# Side-chain replacements in a nanobody against Kbp

The target is the potassium binding protein Kbp from Parvularculaceae, possibly a single domain of it.

Target sequence: MELFTFERTRGKDKKPERDDGNWFSDLFKRNKLDDKEVKAEPKGERVILKGRVKDRETAEKIIVAAGNNKGVSEVESQLEIEKDDKPKSQMYTVKSGDTLSKIAREFYGEANKYPQIFEANRPMLEDPDKIYPGQVLRIPPER

Starting nanobody, numbered sequentially and not by an antibody scheme: EVQLVESGGGLVQAGGSLRLSCVASGITSGLDDMAWYRQPPGNERDWVATIFKDTKIYADSVKGRFTVSRDNAKNTLYLQMNSLEPEDTATYYCWDKAGDIWGQGTLVTVSS

A model of the two together, with the target as the first chain:
């Protein structure tokens, strides 16, 4: 079980009042994630993720996709990761004035490594130039 | 001072290919951080591809079908579009991110 903190008042998509699997299904359709064995259970401002995913990257992508929505302050991951052979990513909250290039320079020492951050947060991120303050990104360790 | 002019758009049948060009003027160095966007009729402008130095990244909808490239000697950015689908119908724009400069666009229409 892992607990992740998010900005309740930030996010592109408002968590719908009807909170059953519908908004998670919409997330899956947009994100092309393997969600058939994953369930999202909203409990107030917390979303509980249960089920099985193939690897840590998939788990973390689902977590940031679920958490970066208005009305969500925490994601509790109870996901079972079949192949957990990669290090955990750092979670970084975007600040005003950040770009992926600036973040890449800070974490990797090189601005031109920002595509690694973009790919690490797809499909939640759809455009490498569209991030917002309060958005939580996964920053994987360099390969 | 930078101006961008797209060309190469047109009408093509589904499954066909087109190569778009974006010629930059007023640039004396390479095209280091450039992107292609597209605006389908009646819709918002969507990101298609970015070339940043030697790295190329693509929207999921075009990955494997489109290739961005550049020729610094000609100050030209290219978008090679293969296996075109009707959903690729849009006006295509190049963008110079550093200067925040857009071209006028070139229309691509893909018929069934």
């Amino acid at each position: 079980m892992e607990l992740f903190t998010f900005e309740r008042t930030r996010g592109k998509d408002k968590k719908p009042e009807r909170d059953d699997g519908n908004w998670f299904s919409d997330l899956f359709k947009r994100n092309k994630l393997d969600d058939k064995e994953v369930k999202a259970e909203p409990k107030g401002e917390r979303v509980i993720l249960k089920g099985r995913v193939k690897d840590r990257e998939t788990a973390e992508k689902i977590i940031v996709a679920a958490g970066n929505n208005k009305g969500v302050s925490e994601v509790e991951s109870q996901l079972e990761i079949e192949k957990d052979d990669k290090p955990k990513s750092q979670m970084y909250t975007v600040k005003s004035g950040d770009t992926l290039s600036k973040i890449a320079r800070e974490f990797y020492g090189e601005a031109n490594k920002y595509p690694q951050i973009f790919e690490a947060n797809r499909p939640m991120l759809e455009d490498p130039d569209k991030i917002y303050p309060g958005q939580v990104l996964r920053i994987p360790p360099e390969r | 001072e930078v101006q961008l002019v797209e060309s190469g758009g047109g009408l093509v049948q589904a499954g066909g290919s087109l190569r778009l060009s974006c010629v930059a003027s007023g640039i004396t160095s390479g095209l280091d951080d450039m992107a292609w966007y597209r605006q389908p009729p009646g819709n918002e402008r969507d990101w298609v591809a970015t070339i940043f130095k030697d790295t190329k990244i693509y929207a999921d909808s075009v990955k494997g079908r489109f290739t961005v490239s550049r020729d610094n000697a000609k100050n030209t950015l290219y978008l090679q579009m293969n296996s075109l689908e009707p959903e690729d119908t849009a006006t295509y724009y190049c963008w110079d991110k550093a200067g925040d400069i857009w071209g006028q666009g070139t229309l691509v229409t893909v018929s069934s």

All structures and binding outcomes here are computer predictions, not measurements.

## Trial 1: T50V, Y58M and K97N

The variant with T50V, Y58M and K97N is predicted to be far less able to bind the target than the starting design, which remains the incumbent.

In the starting binder, Thr50 of CDR2 grazes the target's Tyr114 and Pro128, Tyr58 hydrogen-bonds through its backbone to target Arg122, and Lys97 of CDR3 forms a salt bridge with target Asp129. The variant has no reliable pose, so its contacts cannot be read. Asparagine is neutral and cannot keep the salt bridge, which makes K97N a plausible culprit, though the three replacements cannot be separated.

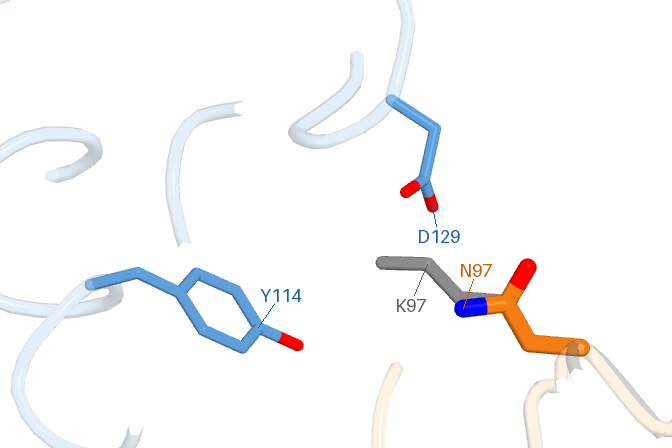
K97N near target Tyr114 and Asp129, laid onto the earlier design's pose, with the old side chain gray, the new one orange and target residues blue. Each close-up shows one of several predicted models, with close polar atoms joined by dashes; the text goes by what most predictions agree on, which may be fewer bonds.

## Trial 2: T50S

Here the binder carries T50S alone and is expected to roughly match the incumbent in binding.

Serine keeps threonine's hydroxyl, drops its methyl group and still only brushes the target's Tyr114 and Pro128. The binder's Ile57 picks up a contact with Tyr114, without evident benefit. The methyl group seems to contribute little, and the incumbent keeps Thr50.

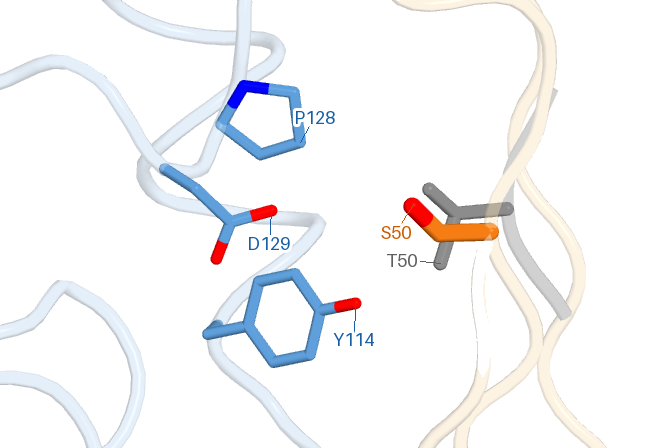
T50S with target Tyr114, Pro128 and Asp129.

## Trial 3: T50F, F52A and I57T

Once T50F, F52A and I57T are made, the modelled interaction is severely undermined, and the set is dropped.

In the incumbent's CDR2, Phe52 rests against the target's Asn112 and Tyr114, and Ile57 against its Phe118 and Pro128. Alanine and threonine offer these residues less nonpolar surface, while phenylalanine adds a ring at position 50. Lost packing or crowding could be responsible, but the model finds no dependable arrangement to examine.

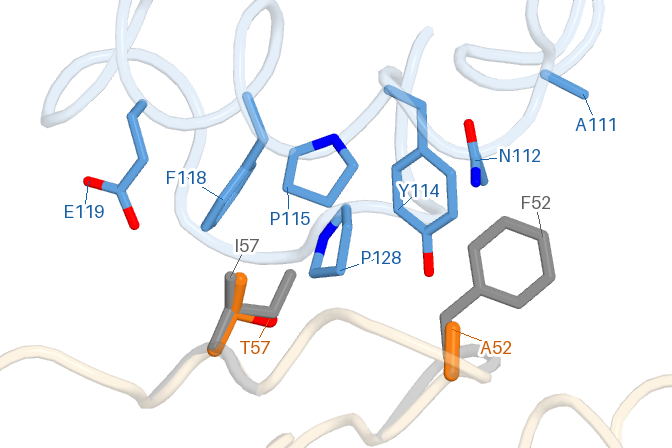
I57T and F52A, laid onto the earlier design's pose, with target residues including Asn112, Tyr114, Phe118 and Pro128.

## Trial 4: L31G, K53G and I57L

For the binder carrying L31G, K53G and I57L, the predicted association is favored over the incumbent's. This variant becomes the incumbent, with all three replacements carried forward.

Position 31 in CDR1 has no steady contact before or after, and Gly53 gives up the contact that Lys53 made with target Asn112. Where Ile57 lay against Phe118 and Pro128, Leu57 lies along the target's helical Pro115, Phe118 and Glu119. Elsewhere in the binder, Asp33 now packs against target Tyr114, and framework Trp47 reaches target Glu126.

Leucine branches farther from the backbone than isoleucine and may fit this helix better. The glycines could also help the loops settle, so no single replacement earns the credit.

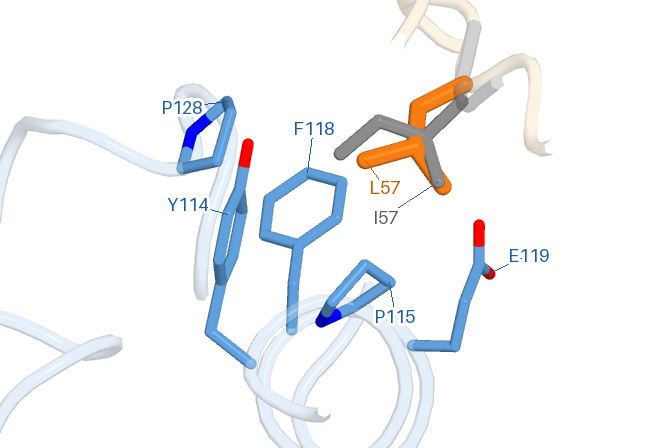
I57L with target Tyr114, Pro115, Phe118, Glu119 and Pro128.

## Trial 5: D33M

The D33M variant is computed to leave the binder much less able to bind, so Asp33 stays.

In the incumbent, this CDR1 aspartate both touches and hydrogen-bonds to the target's Tyr114. Methionine is longer, uncharged and a poor hydrogen-bond partner, and no convincing pose emerges with it. Because the replacement is made alone, the loss belongs to position 33, which probably needs a compact polar group.

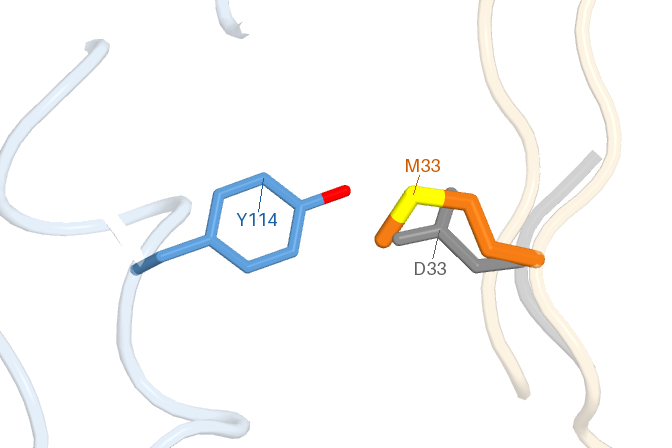
D33M beside target Tyr114, laid onto the earlier design's pose.

## Trial 6: L57F

With L57F, the binder is predicted to underperform the incumbent, which keeps Leu57.

The phenylalanine ring retains the target's Pro115 and Phe118 and reaches Tyr114 and Pro128, but lets go of Glu119. The binder also loses the contacts of its Trp47 with target Glu126 and its Thr55 with target Pro115. The rigid ring may nudge its neighbors out of place. A side chain can reach more of the target and still worsen the modelled fit as a whole.

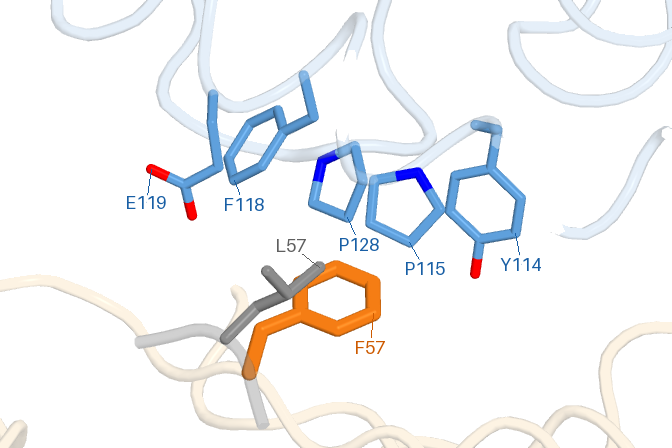
L57F with target Tyr114, Pro115, Phe118, Glu119 and Pro128.

## Trial 7: Y58D

Once Y58D is made, the computed interaction is preserved at about the incumbent's level. The replacement is not adopted.

The binder's Asp58 makes the same backbone hydrogen bond to target Arg122 as Tyr58 does. A main-chain bond can survive a very different side chain, which likely explains the tolerance. The added negative charge forms no salt bridge with the arginine.

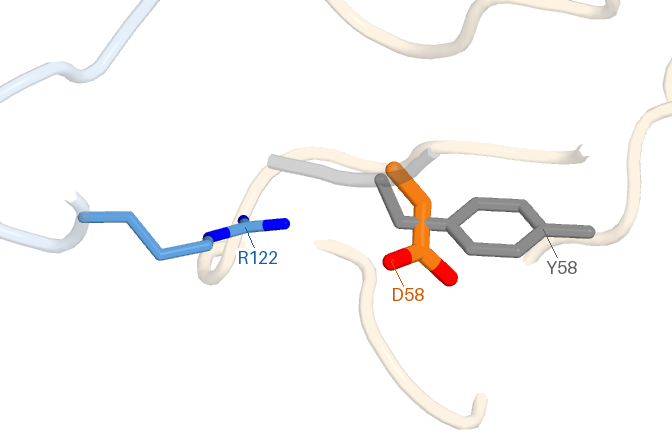
Y58D with target Arg122.

## Trial 8: F52W, L57P and Y58G

For the binder carrying F52W, L57P and Y58G, association is predicted to be strongly disfavored relative to the incumbent, which stands.

No trustworthy pose results. Tryptophan enlarges the binder's Phe52, which by now touches target Pro115 as well as Asn112 and Tyr114. Proline removes Leu57's reach along the target helix and constrains the backbone, while glycine loosens it just where it bonds to target Arg122. Any of these could disrupt CDR2.

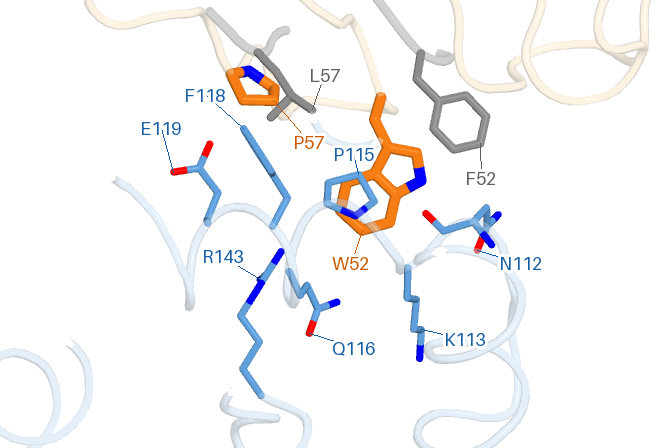
F52W and L57P with target residues including Asn112, Pro115, Phe118 and Glu119.

## Trial 9: L57Q

The L57Q variant is expected to be far less able to bind, and is set aside.

Glutamine is close to leucine in size but ends in a polar amide, and the model cannot place this variant with confidence. Against the nonpolar rings of target Pro115 and Phe118, an amide would shed water and get little in return. Together with L57F, this suggests that position 57 needs both hydrophobicity and a suitable shape.

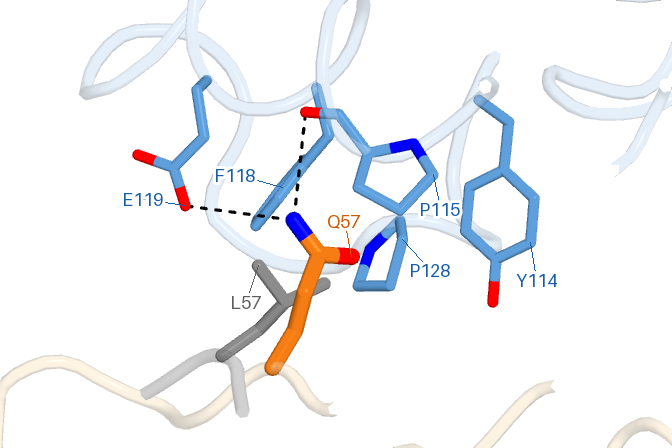
L57Q with target Tyr114, Pro115, Phe118, Glu119 and Pro128.

## Trial 10: T50F, F52R and T55R

This binder carries T50F, F52R and T55R, and in the prediction it falls far short of the incumbent. None is kept.

The incumbent's Phe52 and Thr55 both lie against target Pro115. Arginines put long, charged side chains beside that nonpolar ring, and Phe50 adds bulk near target Tyr114. Crowding and buried charge are reasonable guesses, but the pose is too uncertain to confirm either.

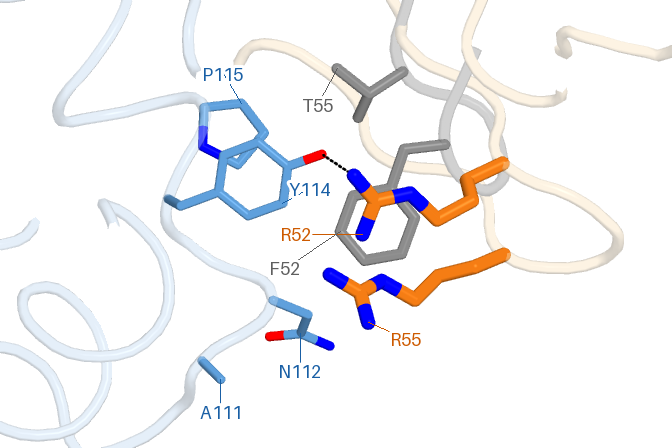
F52R and T55R with target Ala111, Asn112, Tyr114 and Pro115.

## Trial 11: T50K, F52Y and Y58R

Once T50K, F52Y and Y58R are made, the modelled interaction is weakened, and the incumbent is unchanged.

The binder's Lys50 forms a new salt bridge with target Asp129, and its Leu57 gains target Pro128. Arg58 keeps the backbone bond to target Arg122, while Tyr52 holds target Asn112 and Tyr114 but loses Pro115. The binder's Asp33 loses its hydrogen bond and packing with Tyr114, and its Trp47 leaves target Glu126.

The new salt bridge apparently fails to repay these losses. The break at Asp33 fits the sensitivity seen with D33M, although which replacement causes it is unknown.

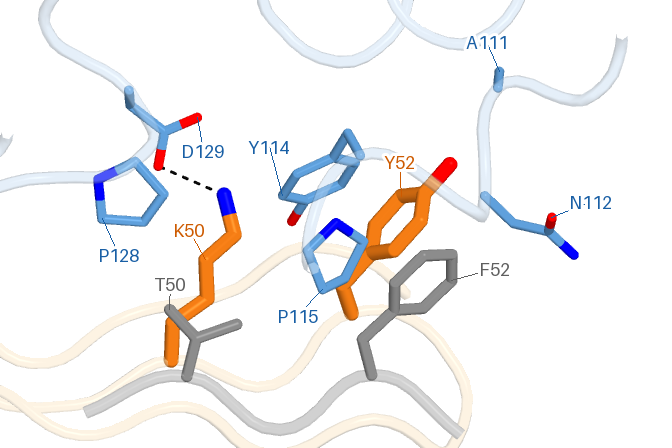
F52Y and T50K with target residues including Asn112, Tyr114, Pro115 and Asp129.

## Trial 12: D33G, F52W and K97L

For the binder carrying D33G, F52W and K97L, the computed association is heavily disfavored, and the incumbent stays.

Glycine removes the side chain that hydrogen-bonds to target Tyr114, leucine removes the charge that pairs with target Asp129, and tryptophan adds bulk at position 52. The variant finds no credible pose. Losing both polar anchors could explain this, though their shares and that of Trp52 are unresolved.

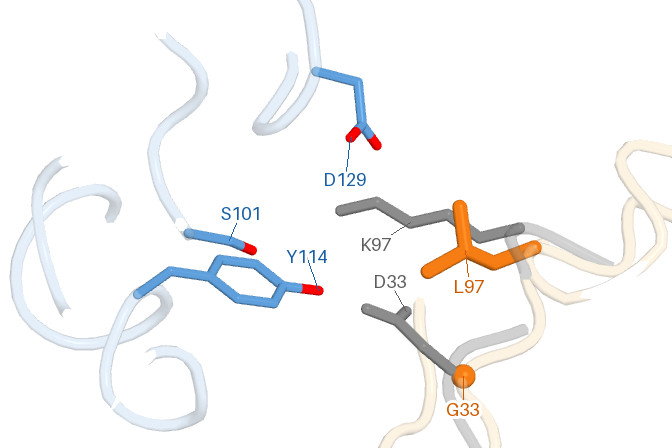
K97L and D33G, laid onto the earlier design's pose, with target Ser101, Tyr114 and Asp129.

## Trial 13: F52V

The F52V variant is predicted to leave the binder better able to bind. It becomes the incumbent, so Val52 is carried forward.

Valine touches the same target residues as phenylalanine: Asn112, Tyr114 and Pro115. The new contact is in CDR1, where the binder's Asp32 hydrogen-bonds to Asn112. A compact, branched side chain may preserve the packing while letting that loop approach. Smaller is not necessarily better, since alanine was tried here only within a set that fared badly.

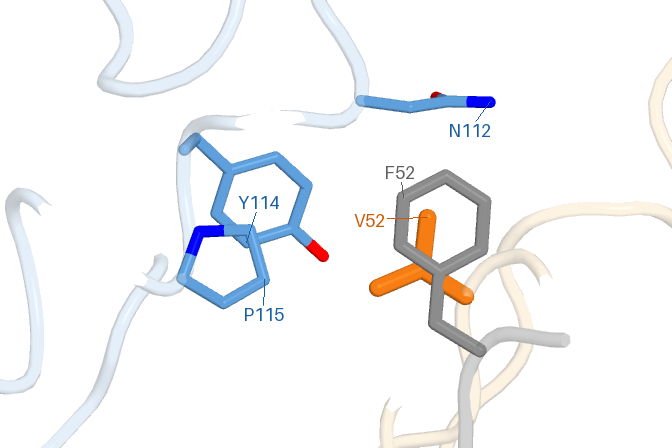
F52V with target Asn112, Tyr114 and Pro115.

## Trial 14: T50L, L57F and Y58W

Carrying T50L, L57F and Y58W, the binder is expected to underperform the incumbent by a wide margin, and the set is discarded.

All three enlarge CDR2 side chains: Thr50 near target Tyr114 and Pro128, Leu57 on the target helix, and Tyr58 by target Arg122. L57F alone was already unfavorable in an earlier incumbent, and further bulk may compound the problem. With no reliable pose, that remains an inference.

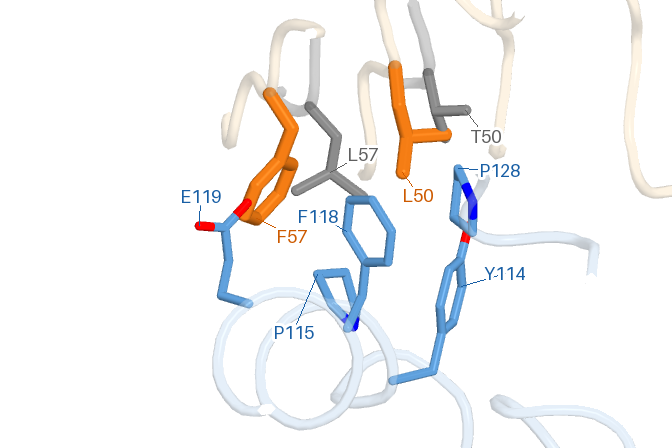
L57F and T50L with target Tyr114, Pro115, Phe118, Glu119 and Pro128.

## Trial 15: A59M

Once A59M is made, the predicted interaction stays about as strong as the incumbent's, and Ala59 is retained.

At the end of CDR2, both alanine and methionine only skim target Arg122, so the longer side chain appears to find little to hold. The binder's Lys97 gains a hydrogen bond to target Ser101, with no clear effect on the outcome.

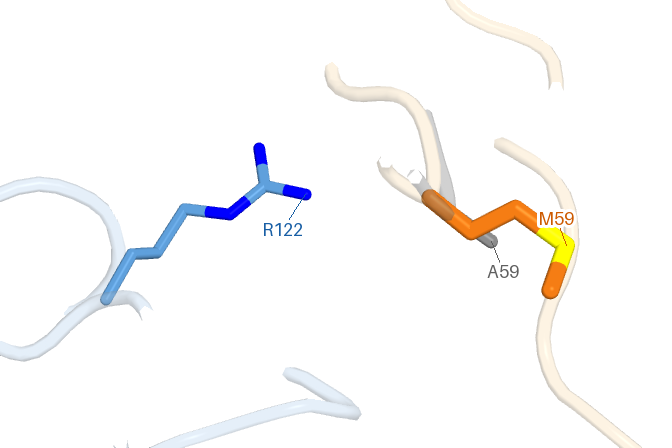
A59M with target Arg122.

## The final design and what the target wants

The best design overall comes from trial 13. It combines L31G, F52V, K53G and I57L, and is predicted to bind far better than the starting nanobody, with a confidently modelled interface.

Final sequence: EVQLVESGGGLVQAGGSLRLSCVASGITSGGDDMAWYRQPPGNERDWVATIVGDTKLYADSVKGRFTVSRDNAKNTLYLQMNSLEPEDTATYYCWDKAGDIWGQGTLVTVSS

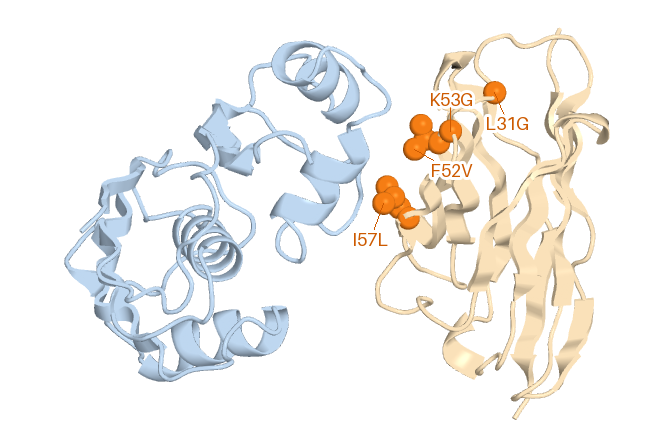
The whole final complex, with the target pale blue, the binder pale orange and side chains that differ from the start as orange spheres.

The predictions favor medium-sized aliphatic side chains against the target's helical patch. Binder Val52 covers Tyr114, Pro115 and neighboring Asn112, while Leu57 covers Pro115, Phe118 and Glu119. Each does better than phenylalanine in the same place. Thr55 adds contact with Pro115, and framework Trp47 spans Phe118 and the target loop from Glu126 to Pro128.

Around this packing, the favored design places polar partners. Binder Asp33 hydrogen-bonds to target Tyr114, Asp32 to Asn112, Tyr37 to Asp127 and the backbone of position 58 to Arg122. Binder Asp60 forms a salt bridge with Arg122, as Lys97 does with Asp129, which Trp95 also touches. Of these side chains, only Asp33 is tested alone. The binder's Lys63 sits near the like-charged Arg122, at an unknown cost.

Serine at 50, aspartate at 58 and methionine at 59 are tolerated without predicted gain. The predictions argue against methionine at 33 and against glutamine or phenylalanine at 57. More tentatively, because the evidence comes from combined replacements, they discourage removing the charge at 97 or loading CDR2 with bulky side chains, especially at 50 and 52.